# Designing an antibody Fv against a bacterial stress-response A/B barrel domain-containing protein

Target sequence: MIKHLVLFQFKEPKLKALDEAAAQLKALLGVVPSLRSMEVGVDFVKSERSMDLSLIATFDDEAGLEAYIHHPAHQEVATFIKAHALLSKACDYQF

Starting design, numbered sequentially along each chain: VH: EVQLVESGGGLVQPGGSLRLSCAASGFTLDNNFMSWVRQAPGKGPEWVANIIVATDKTHYVDSVKGRFTISRDNAKNSLYLQMNSLRAEDTAVYYCARQDQDTFAFEYWGQGTLVTVSS VL: DIQMTQSPSSLSASVGDRVTVTCRASEFVYNYVNWYQQKPGKAPKVLIYAANNLQSGVPSRFSGSGSGTDFTLTISSLQPEDFATYYCQQSFALPWTFGQGTKLEIK

Structure prediction before any mutation:
């Protein structure tokens, strides 16, 4: 199985945008057929090294991850996040 | 044995309303994806609406948005489709279906209930 | 919306024939295509899921192939009970859509 981890930092003002991004990401479950699970969290520590939002998604294989990345519903969410994010970092690994 | 039994179809005038029911047995709705799929006479099937029962998230085909509402009652193990502002083009056999969570294929279907929208 | 176009719309065949039905998606759907059989007065029944996986209880004379945009259902040796209408359906993106059907008739 594949784990897809992404951390995001958002532009200010960000409180509403983080809530909306989390809702949109969670809504992909049951819409993207390759998506096995989706966990989304908003950071609460808010330290200098903290990011603002995380997702952890799982897929059966790399083909499932590719199908997710190119899925039109995911692309709509990615467009929303891109408009509000300063940066993102990802880690994709087998487990 | 998984079974789905639809009811509530009939003849209705344009602008009217109907409520369809689907009684499920052999499984519980709780953690399933449930759909309504319709088939107009002489046509292929058309997906209408679904509900992800665990989260209550719903999706609709554009032609029915604002007019149809999918819902469920876990205690009765039943799925519903409230149809308002009915049009002639809504005339079809309506099937209740259970959708596979991995492939989204419609694995189990009821026998359907006929809805006729006519003056 | 992703359109699913089936070919042919109908065909006549004899028992024992090899039959092929095709389906083309208007957009890339990876392997998220399912095939259904429907007999008159009955609900559709899934035969193949995810392009090439045989549903439990379906005879092995049925097979599916393809990926991306072009998909095929094959019946290797047609039986009397196989005269029906066949539908492909994409389950990749909402709204999920079916082809217009292929009616298979006895010659």
């Amino acid at each position: 199985m594949i784990k897809h981890l992404v951390l995001f930092q958002f532009k200010e003002p960000k409180l509403k945008a983080l809530d909306e991004a989390a809702a949109q990401l969670k809504a992909l479950l049951g819409v993207v057929p390759s998506l096995r699970s989706m966990e989304v969290g908003v950071d609460f520590v808010k330290s200098e090294r903290s990011m603002d939002l995380s997702l952890i998604a799982t897929f059966d294989d790399e083909a499932g991850l590719e199908a997710y990345i190119h899925h039109p519903a995911h692309q709509e969410v990615a467009t929303f996040i891109k408009a509000h994010a300063l940066l993102s970092k990802a880690c994709d690994y087998q487990f | 044995e998984v079974q789905l039994v639809e009811s509530g179809g009939g003849l209705v005038q344009p602008g009217g309303s109907l409520r369809l029911s689907c009684a499920a047995s052999g499984f519980t709705l709780d953690n399933n994806f449930m759909s309504w799929v319709r088939q107009a006479p002489g046509k292929g099937p058309e997906w209408v609406a679904n509900i992800i029962v665990a989260t209550d998230k719903t999706h609709y085909v554009d032609s029915v948005k604002g007019r149809f509402t999918i819902s469920r009652d876990n205690a009765k193990n039943s799925l519903y489709l409230q149809m308002n502002s009915l049009r002639a083009e809504d005339t079809a056999v309506y099937y209740c279906a259970r959708q596979d969570q991995d492939t989204f294929a419609f694995e189990y279907w009821g026998q359907g209930t006929l809805v006729t929208v006519s003056s | 919306d992703i359109q699913m176009t089936q070919s042919p719309s109908s065909l006549s065949a004899s028992v024992g024939d090899r039959v092929t039905v095709t389906c083309r998606a208007s957009e890339f759907v990876y392997n998220y295509v399912n095939w259904y059989q429907q007999k008159p007065g009955k609900a559709p029944k899934v035969l193949i899921y995810a392009a090439n996986n045989l549903q439990s209880g379906v005879p092995s004379r049925f097979s599916g192939s393809g990926s991306g945009t072009d998909f095929t259902l094959t019946i290797s040796s047609l039986q009397p009970e196989d005269f029906a209408t066949y539908y492909c359906q994409q389950s990749f993106a909402l709204p999920w859509t079916f082809g217009q059907g292929t009616k298979l008739e006895i010659k």

All structures and binding effects here come from computer prediction, not laboratory measurement.

## The heavy-chain and light-chain loops

After swapping heavy-chain aspartate 102 and phenylalanine 104 both to isoleucine, how well does the starting design bind?

Prediction: Probably far less well, with no reliable pose. In CDR-H3, Asp102 originally forms a salt bridge with target Arg36, while Phe104 covers the target's Gly30 to Pro33 loop. Isoleucine offers neither charge nor a broad ring. The starting design remains the running best.

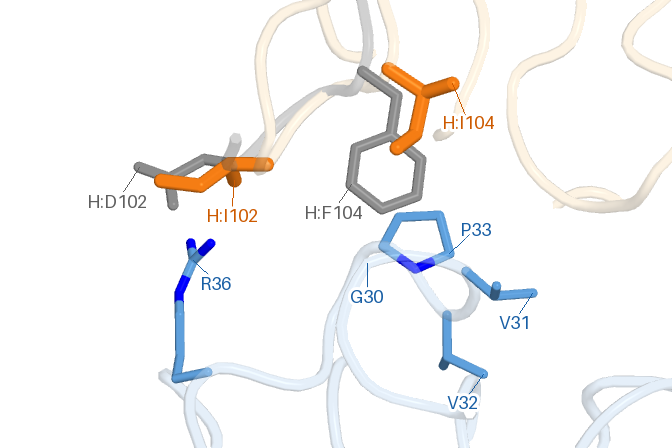
Heavy-chain 102 and 104 to isoleucine near target Gly30 to Pro33 and Arg36, with old side chains gray, new ones orange and target residues blue. The close-ups each come from a single predicted structure, whose polar contacts are dashed; the text goes by what most predictions agree on, which may be fewer bonds.

Would I regret swapping light-chain tyrosine 30 to glutamate and phenylalanine 92 to threonine?

Prediction: Probably; binding gets much worse, and the pose is uncertain. Tyr30 normally rests against the target helix at Glu66 and Ala67, and Phe92 against target His71. Both rings go, and the glutamate may also repel Glu66.

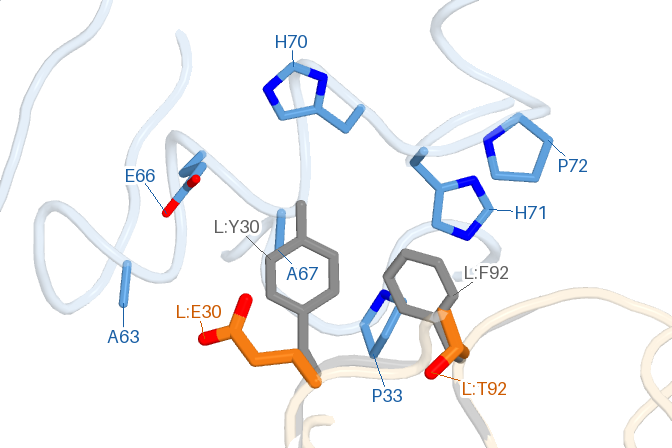
Light-chain tyrosine 30 to glutamate and phenylalanine 92 to threonine, overlaid on the earlier pose near target Glu66, Ala67 and His71.

What follows from swapping heavy-chain phenylalanine 33 to serine and aspartate 102 to proline, plus light-chain tyrosine 30 to isoleucine and phenylalanine 92 to leucine?

Prediction: Binding becomes far weaker, with no dependable pose. Three rings disappear, including heavy-chain Phe33 over target Gly30, along with the charge facing target Arg36. No single swap can be blamed.

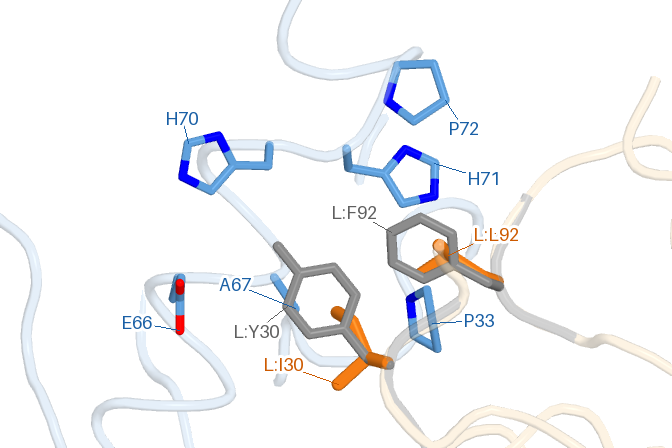
Light-chain tyrosine 30 to isoleucine and phenylalanine 92 to leucine, overlaid on the earlier pose near target Ala67 and His71.

Could you tell me whether swapping heavy-chain phenylalanine 33 to tryptophan, glutamine 101 to lysine and aspartate 102 to glycine, plus light-chain leucine 94 to phenylalanine, hurts the interaction?

Prediction: Yes, it likely hurts badly. Heavy-chain Trp33 and light-chain Phe94 keep the contacts with target Gly30 and Val31, respectively. Heavy-chain Gly102 trades the salt bridge for a backbone hydrogen bond to target Arg36, and Lys101 makes no lasting contact. A more positive loop may suit that arginine poorly.

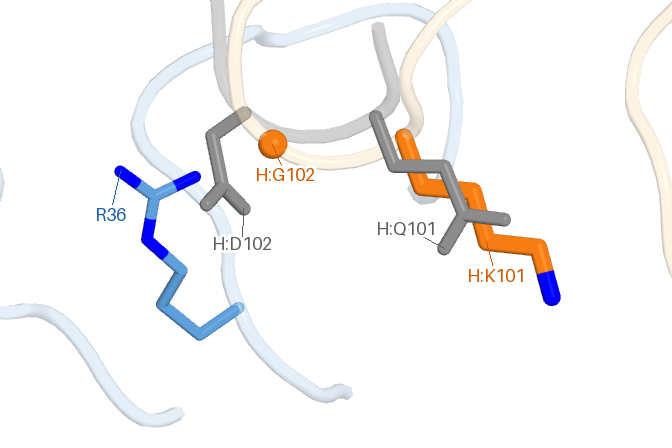
Heavy-chain glutamine 101 to lysine and aspartate 102 to glycine near target Arg36.

Would swapping light-chain tyrosine 32 and alanine 93 both to phenylalanine strengthen the grip?

Prediction: No, it weakens it. Phe32 still lies against target Pro33 and Ser34, and Phe93 presses on target His71 and Pro72, which alanine only grazes. The added contact leaves the decline unexplained.

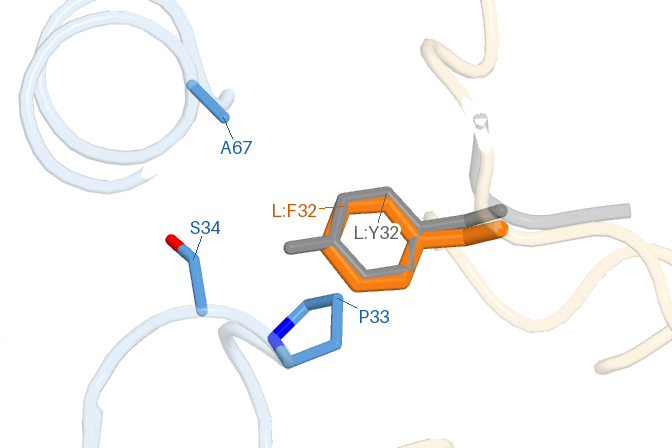
Light-chain tyrosine 32 to phenylalanine beside target Pro33, Ser34 and Ala67.

What is your best estimate for swapping heavy-chain phenylalanine 33 to proline and aspartate 102 to asparagine, plus light-chain alanine 93 to proline and leucine 94 to glycine?

Prediction: Binding weakens greatly, and no trustworthy pose emerges. Asparagine lacks the charge that pairs with target Arg36, glycine has no side chain to cover target Val31, and the prolines may distort their loops.

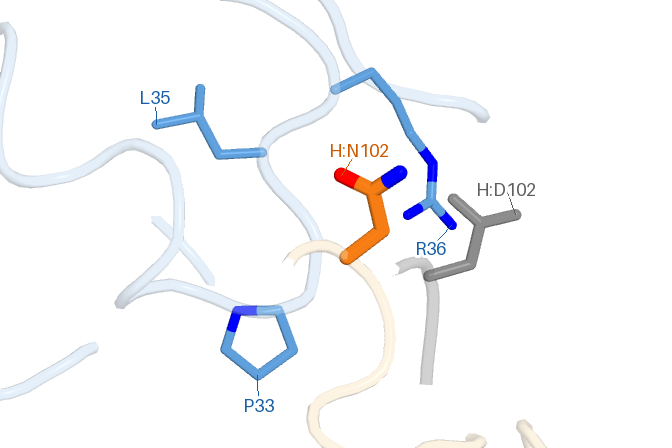
Heavy-chain aspartate 102 to asparagine near target Pro33, Leu35 and Arg36.

After swapping heavy-chain isoleucine 52 to leucine, plus light-chain tyrosine 32 to serine, phenylalanine 92 to tyrosine and tryptophan 96 to leucine, how well does the design bind?

Prediction: Probably far less well, without a settled pose. Serine removes the ring against target Pro33 and Ser34, a plausible cause. Heavy-chain Ile52 and light-chain Trp96 also border target Gly30, the latter only lightly, so several surfaces change together.

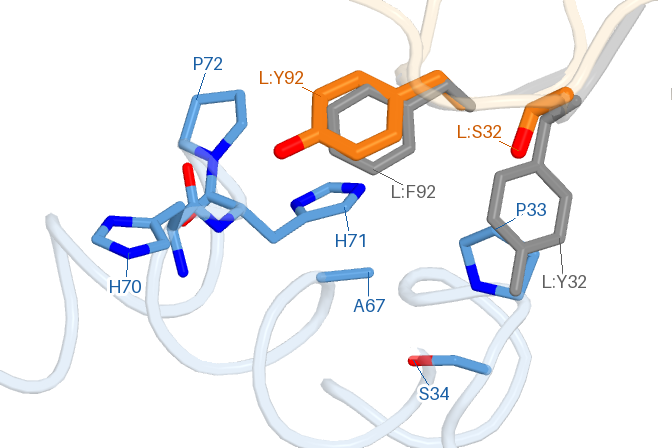
Light-chain tyrosine 32 to serine and phenylalanine 92 to tyrosine, overlaid on the earlier pose near target Pro33, Ser34 and His71.

Would I regret swapping light-chain valine 29 to isoleucine and phenylalanine 92 to tryptophan?

Prediction: No, binding improves, and this design becomes the running best. Trp92 keeps the packing and backbone hydrogen bond to target His71 while also reaching target Pro33, Ala67 and Pro72. Its larger ring plausibly bridges loop and helix, although light-chain Tyr30 loses target Glu66. Position 29 makes no steady contact either way, but could contribute indirectly.

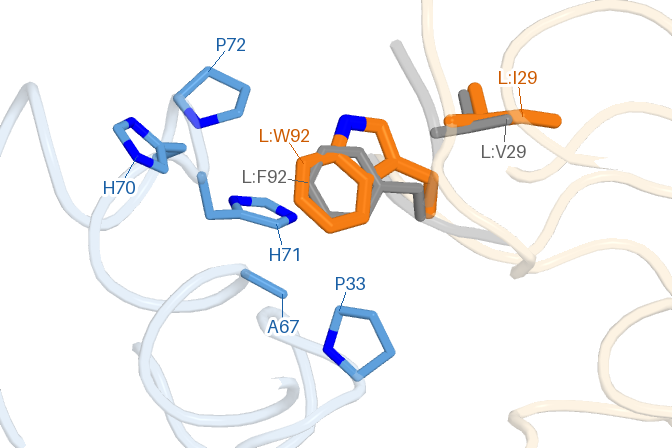
Light-chain valine 29 to isoleucine and phenylalanine 92 to tryptophan near target Pro33, Ala67, His71 and Pro72.

## Around target Arg36

What consequence does swapping heavy-chain isoleucine 52 to tyrosine and aspartate 102 to glutamate have?

Prediction: Binding becomes weaker. Tyr52 loses isoleucine's contact with target Gly30. The longer Glu102 keeps the negative charge and touches target Arg36, but forms no salt bridge. Either change could matter.

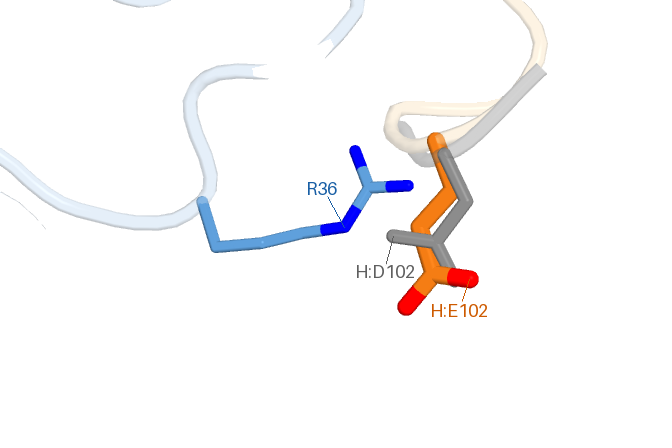
Heavy-chain aspartate 102 to glutamate beside target Arg36.

Is swapping heavy-chain aspartate 102 and light-chain tryptophan 92 both to phenylalanine likely to hurt?

Prediction: Yes, severely. Heavy-chain Phe102 lies against target Arg36 without the salt bridge. Light-chain Phe92 holds target His71 and Pro72 but no longer reaches Pro33 or Ala67. Charge pairing and ring coverage are both reduced.

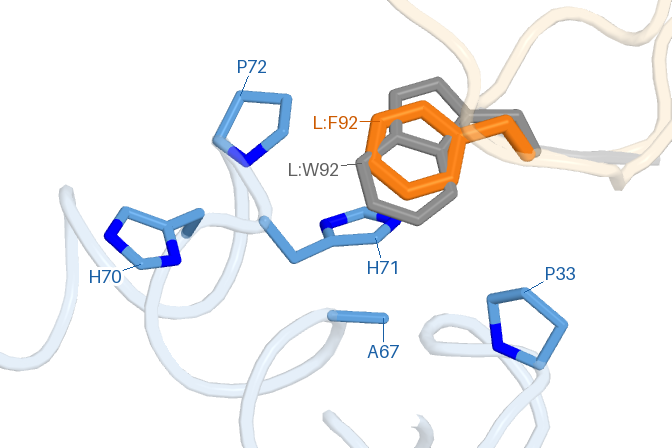
Light-chain tryptophan 92 to phenylalanine near target Pro33, Ala67, His71 and Pro72.

Would swapping heavy-chain glutamine 99 to leucine and aspartate 102 to glutamate strengthen the grip?

Prediction: Yes, and both swaps join the running best. The salt bridge gives way to backbone hydrogen bonds from heavy-chain Glu102 and Gln101 to target Arg36. Heavy-chain Lys57 gains target Ala27 and light-chain Tyr32 gains Ala67, while heavy-chain Ile52 loosens from Gly30 and Phe104 from Val32. Position 99 has no steady target contact, so leucine may act by reshaping CDR-H3. Glutamate also appears in a weaker design above, so its effect may depend on its partner.

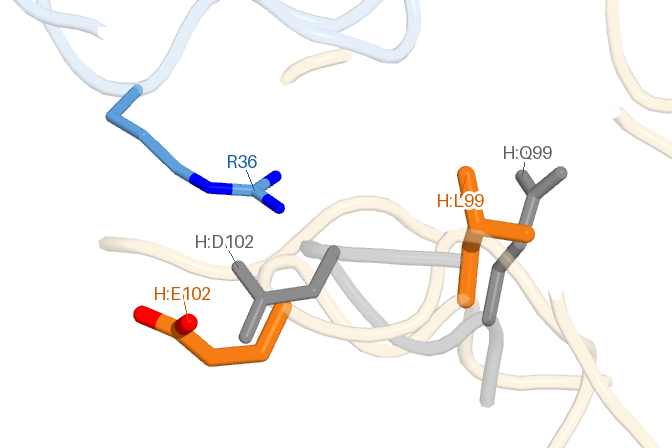
Heavy-chain glutamine 99 to leucine and aspartate 102 to glutamate near target Arg36.

## Around the target's Leu29 to Ser34 loop

What is your best estimate for swapping heavy-chain phenylalanine 33 to isoleucine and isoleucine 52 to serine, plus light-chain tyrosine 30 to arginine and leucine 94 to tyrosine?

Prediction: Binding weakens sharply, with no credible pose. The rings on target Gly30 and Ala67 go, and a bulkier, more polar residue replaces the leucine on target Val31. Disrupted nonpolar packing is a likely reason.

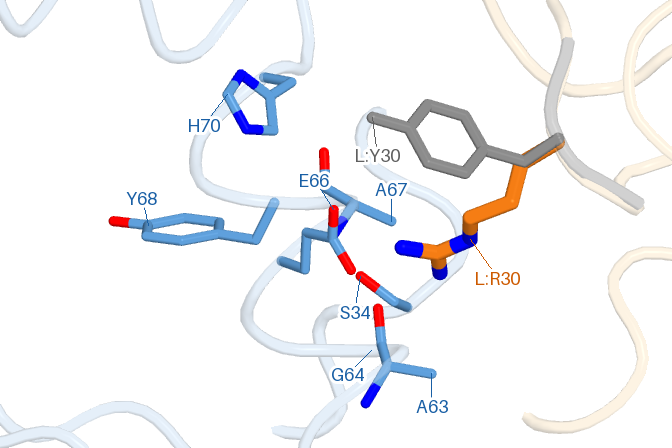
Light-chain tyrosine 30 to arginine, overlaid on the earlier pose near target Glu66, Ala67 and His70.

After swapping heavy-chain phenylalanine 104 to methionine and light-chain alanine 93 to leucine, how well does the design bind?

Prediction: Probably less well. Heavy-chain Met104 keeps target Pro33 but loses Gly30 and Val31, suggesting that a flexible chain covers this loop less well than a ring. Light-chain Tyr30 also loses target Ala67. Light-chain Leu93 gains target Pro72 and heavy-chain Ile52 regains Gly30, apparently without compensating.

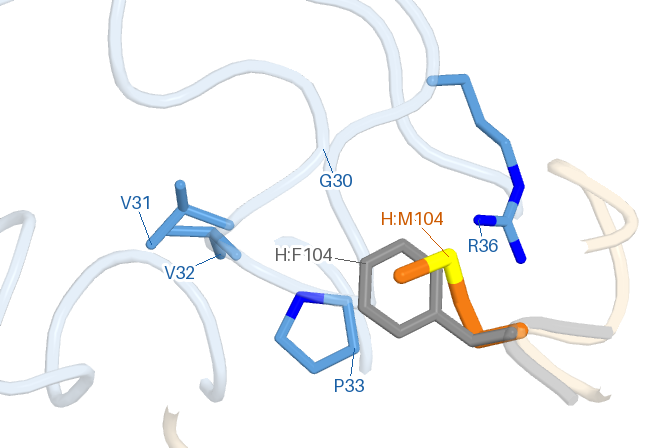
Heavy-chain phenylalanine 104 to methionine beside target Gly30 to Pro33.

Would I regret swapping light-chain serine 91 to arginine and leucine 94 to histidine?

Prediction: Probably; binding gets much worse. Arg91, like serine, only brushes target Pro33, and His94 keeps target Val31. Heavy-chain Phe104 loses Val31 while Ile52 regains target Gly30. These modest shifts hardly explain the drop, though charged or polar groups may suit this nonpolar patch poorly.

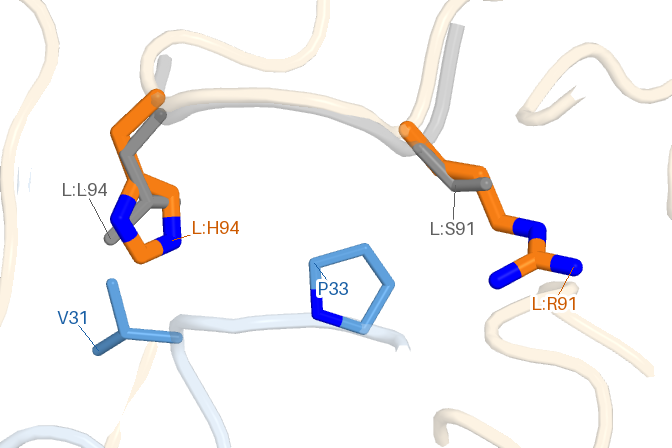
Light-chain serine 91 to arginine and leucine 94 to histidine near target Val31 and Pro33.

What follows from swapping heavy-chain phenylalanine 104 to glutamine and light-chain tyrosine 32 to phenylalanine?

Prediction: Binding becomes far weaker. Heavy-chain Gln104 touches target Pro33 and hydrogen-bonds to its backbone, but leaves Gly30 and Val31. Light-chain Phe32 keeps target Pro33 and Ala67, and heavy-chain Ile52 regains Gly30. The new bond seems a poor substitute for the ring, although the missing tyrosine hydroxyl may also matter.

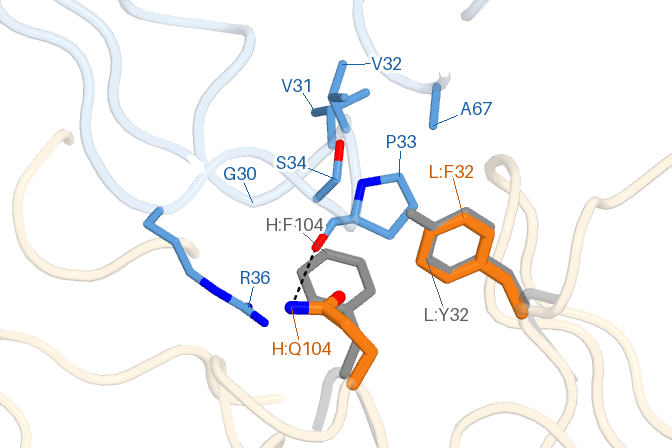
Heavy-chain phenylalanine 104 to glutamine and light-chain tyrosine 32 to phenylalanine near target Gly30 to Ser34 and Ala67.

Could you tell me whether swapping heavy-chain phenylalanine 33 to methionine and light-chain alanine 93 to proline hurts the interaction?

Prediction: Yes, it likely hurts greatly. Heavy-chain Met33 keeps target Gly30, and light-chain Pro93 still only skims target His71 and Pro72. Heavy-chain Ile52 and Phe104 regain target Gly30 and Val32, respectively, but Gln101 loses its hydrogen bond to Arg36. The contacts explain little of so large a decline.

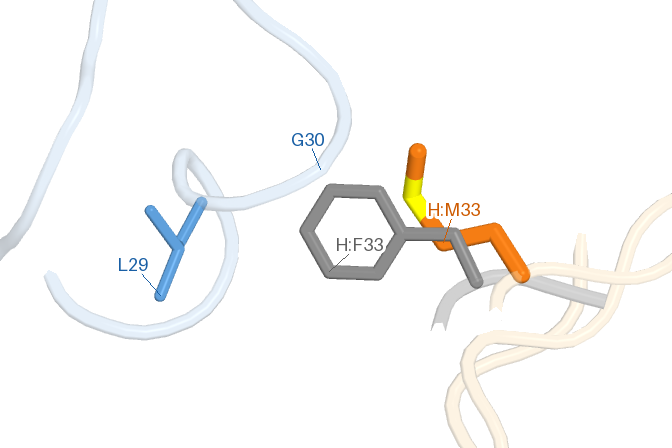
Heavy-chain phenylalanine 33 to methionine beside target Leu29 and Gly30.

Would swapping heavy-chain phenylalanine 33 to tryptophan, isoleucine 52 to valine, lysine 57 to isoleucine and glutamate 107 to aspartate strengthen the grip?

Prediction: Yes, and all four join the running best. Trp33 extends from target Gly30 to Leu29, and heavy-chain Phe104 recovers target Val32. Ile57 takes over target Ala27, Val52 only grazes the loop, and position 107 remains without steady contact. Wider nonpolar packing may explain the gain, but Trp33 also appears in a much weaker design and cannot take sole credit.

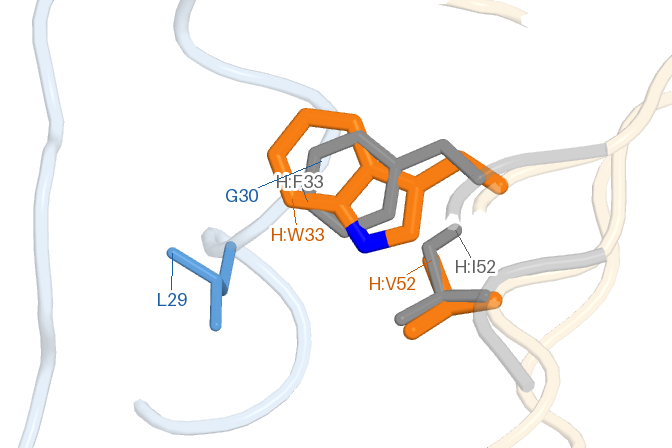
Heavy-chain phenylalanine 33 to tryptophan and isoleucine 52 to valine near target Leu29 and Gly30.

What is your best estimate for swapping heavy-chain isoleucine 57 to glutamine and phenylalanine 104 to methionine, plus light-chain alanine 93 to proline and leucine 94 to serine?

Prediction: Binding weakens drastically, and the pose is unresolved. Polar residues replace those on target Ala27 and Val31, and the ring spanning target Gly30 to Pro33 goes, plausibly stripping away too much nonpolar contact.

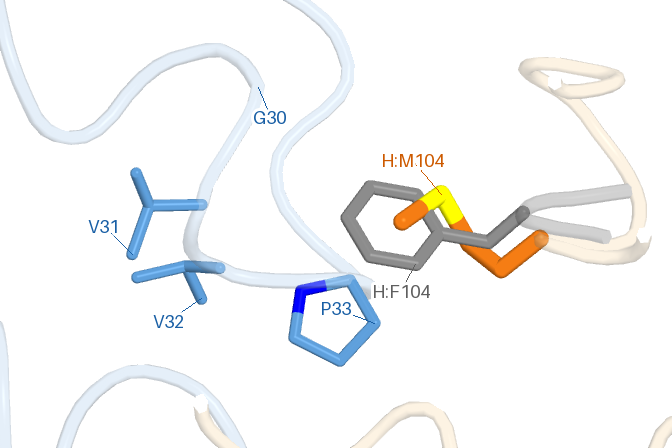
Heavy-chain phenylalanine 104 to methionine near target Gly30 to Pro33.

## The whole interface

The best design overall carries light-chain Ile29 and Trp92 with heavy-chain Trp33, Val52, Ile57, Leu99, Glu102 and Asp107. It is predicted to bind far better than the start, through a confidently modelled interface.

Final design: VH: EVQLVESGGGLVQPGGSLRLSCAASGFTLDNNWMSWVRQAPGKGPEWVANIVVATDITHYVDSVKGRFTISRDNAKNSLYLQMNSLRAEDTAVYYCARLDQETFAFDYWGQGTLVTVSS VL: DIQMTQSPSSLSASVGDRVTVTCRASEFIYNYVNWYQQKPGKAPKVLIYAANNLQSGVPSRFSGSGSGTDFTLTISSLQPEDFATYYCQQSWALPWTFGQGTKLEIK

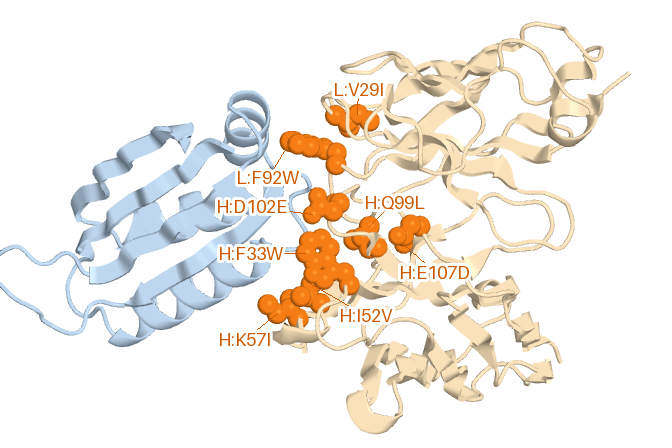
The final complex, with target pale blue, binder pale orange and side chains that differ from the start as orange spheres.

The predictions favor broad nonpolar coverage of the target's Leu29 to Pro33 loop: aromatic rings at heavy-chain 33 and 104, tyrosine at light-chain 32 and leucine at light-chain 94, with heavy-chain Ile57 on nearby Ala27. They favor light-chain Tyr30 on target Ala67, and light-chain Trp92 spanning target Pro33, Ala67 and His70 to Pro72 while its backbone bonds to His71. Near target Arg36, they favor an acidic residue at heavy-chain 102, with backbone hydrogen bonds from 101 and 102 able to stand in for a salt bridge.

They disfavor designs that remove these rings, lose that negative charge, put polar groups against target Val31, or place proline or bulky residues at light-chain 93. Every design combines swaps, so these preferences remain inferences.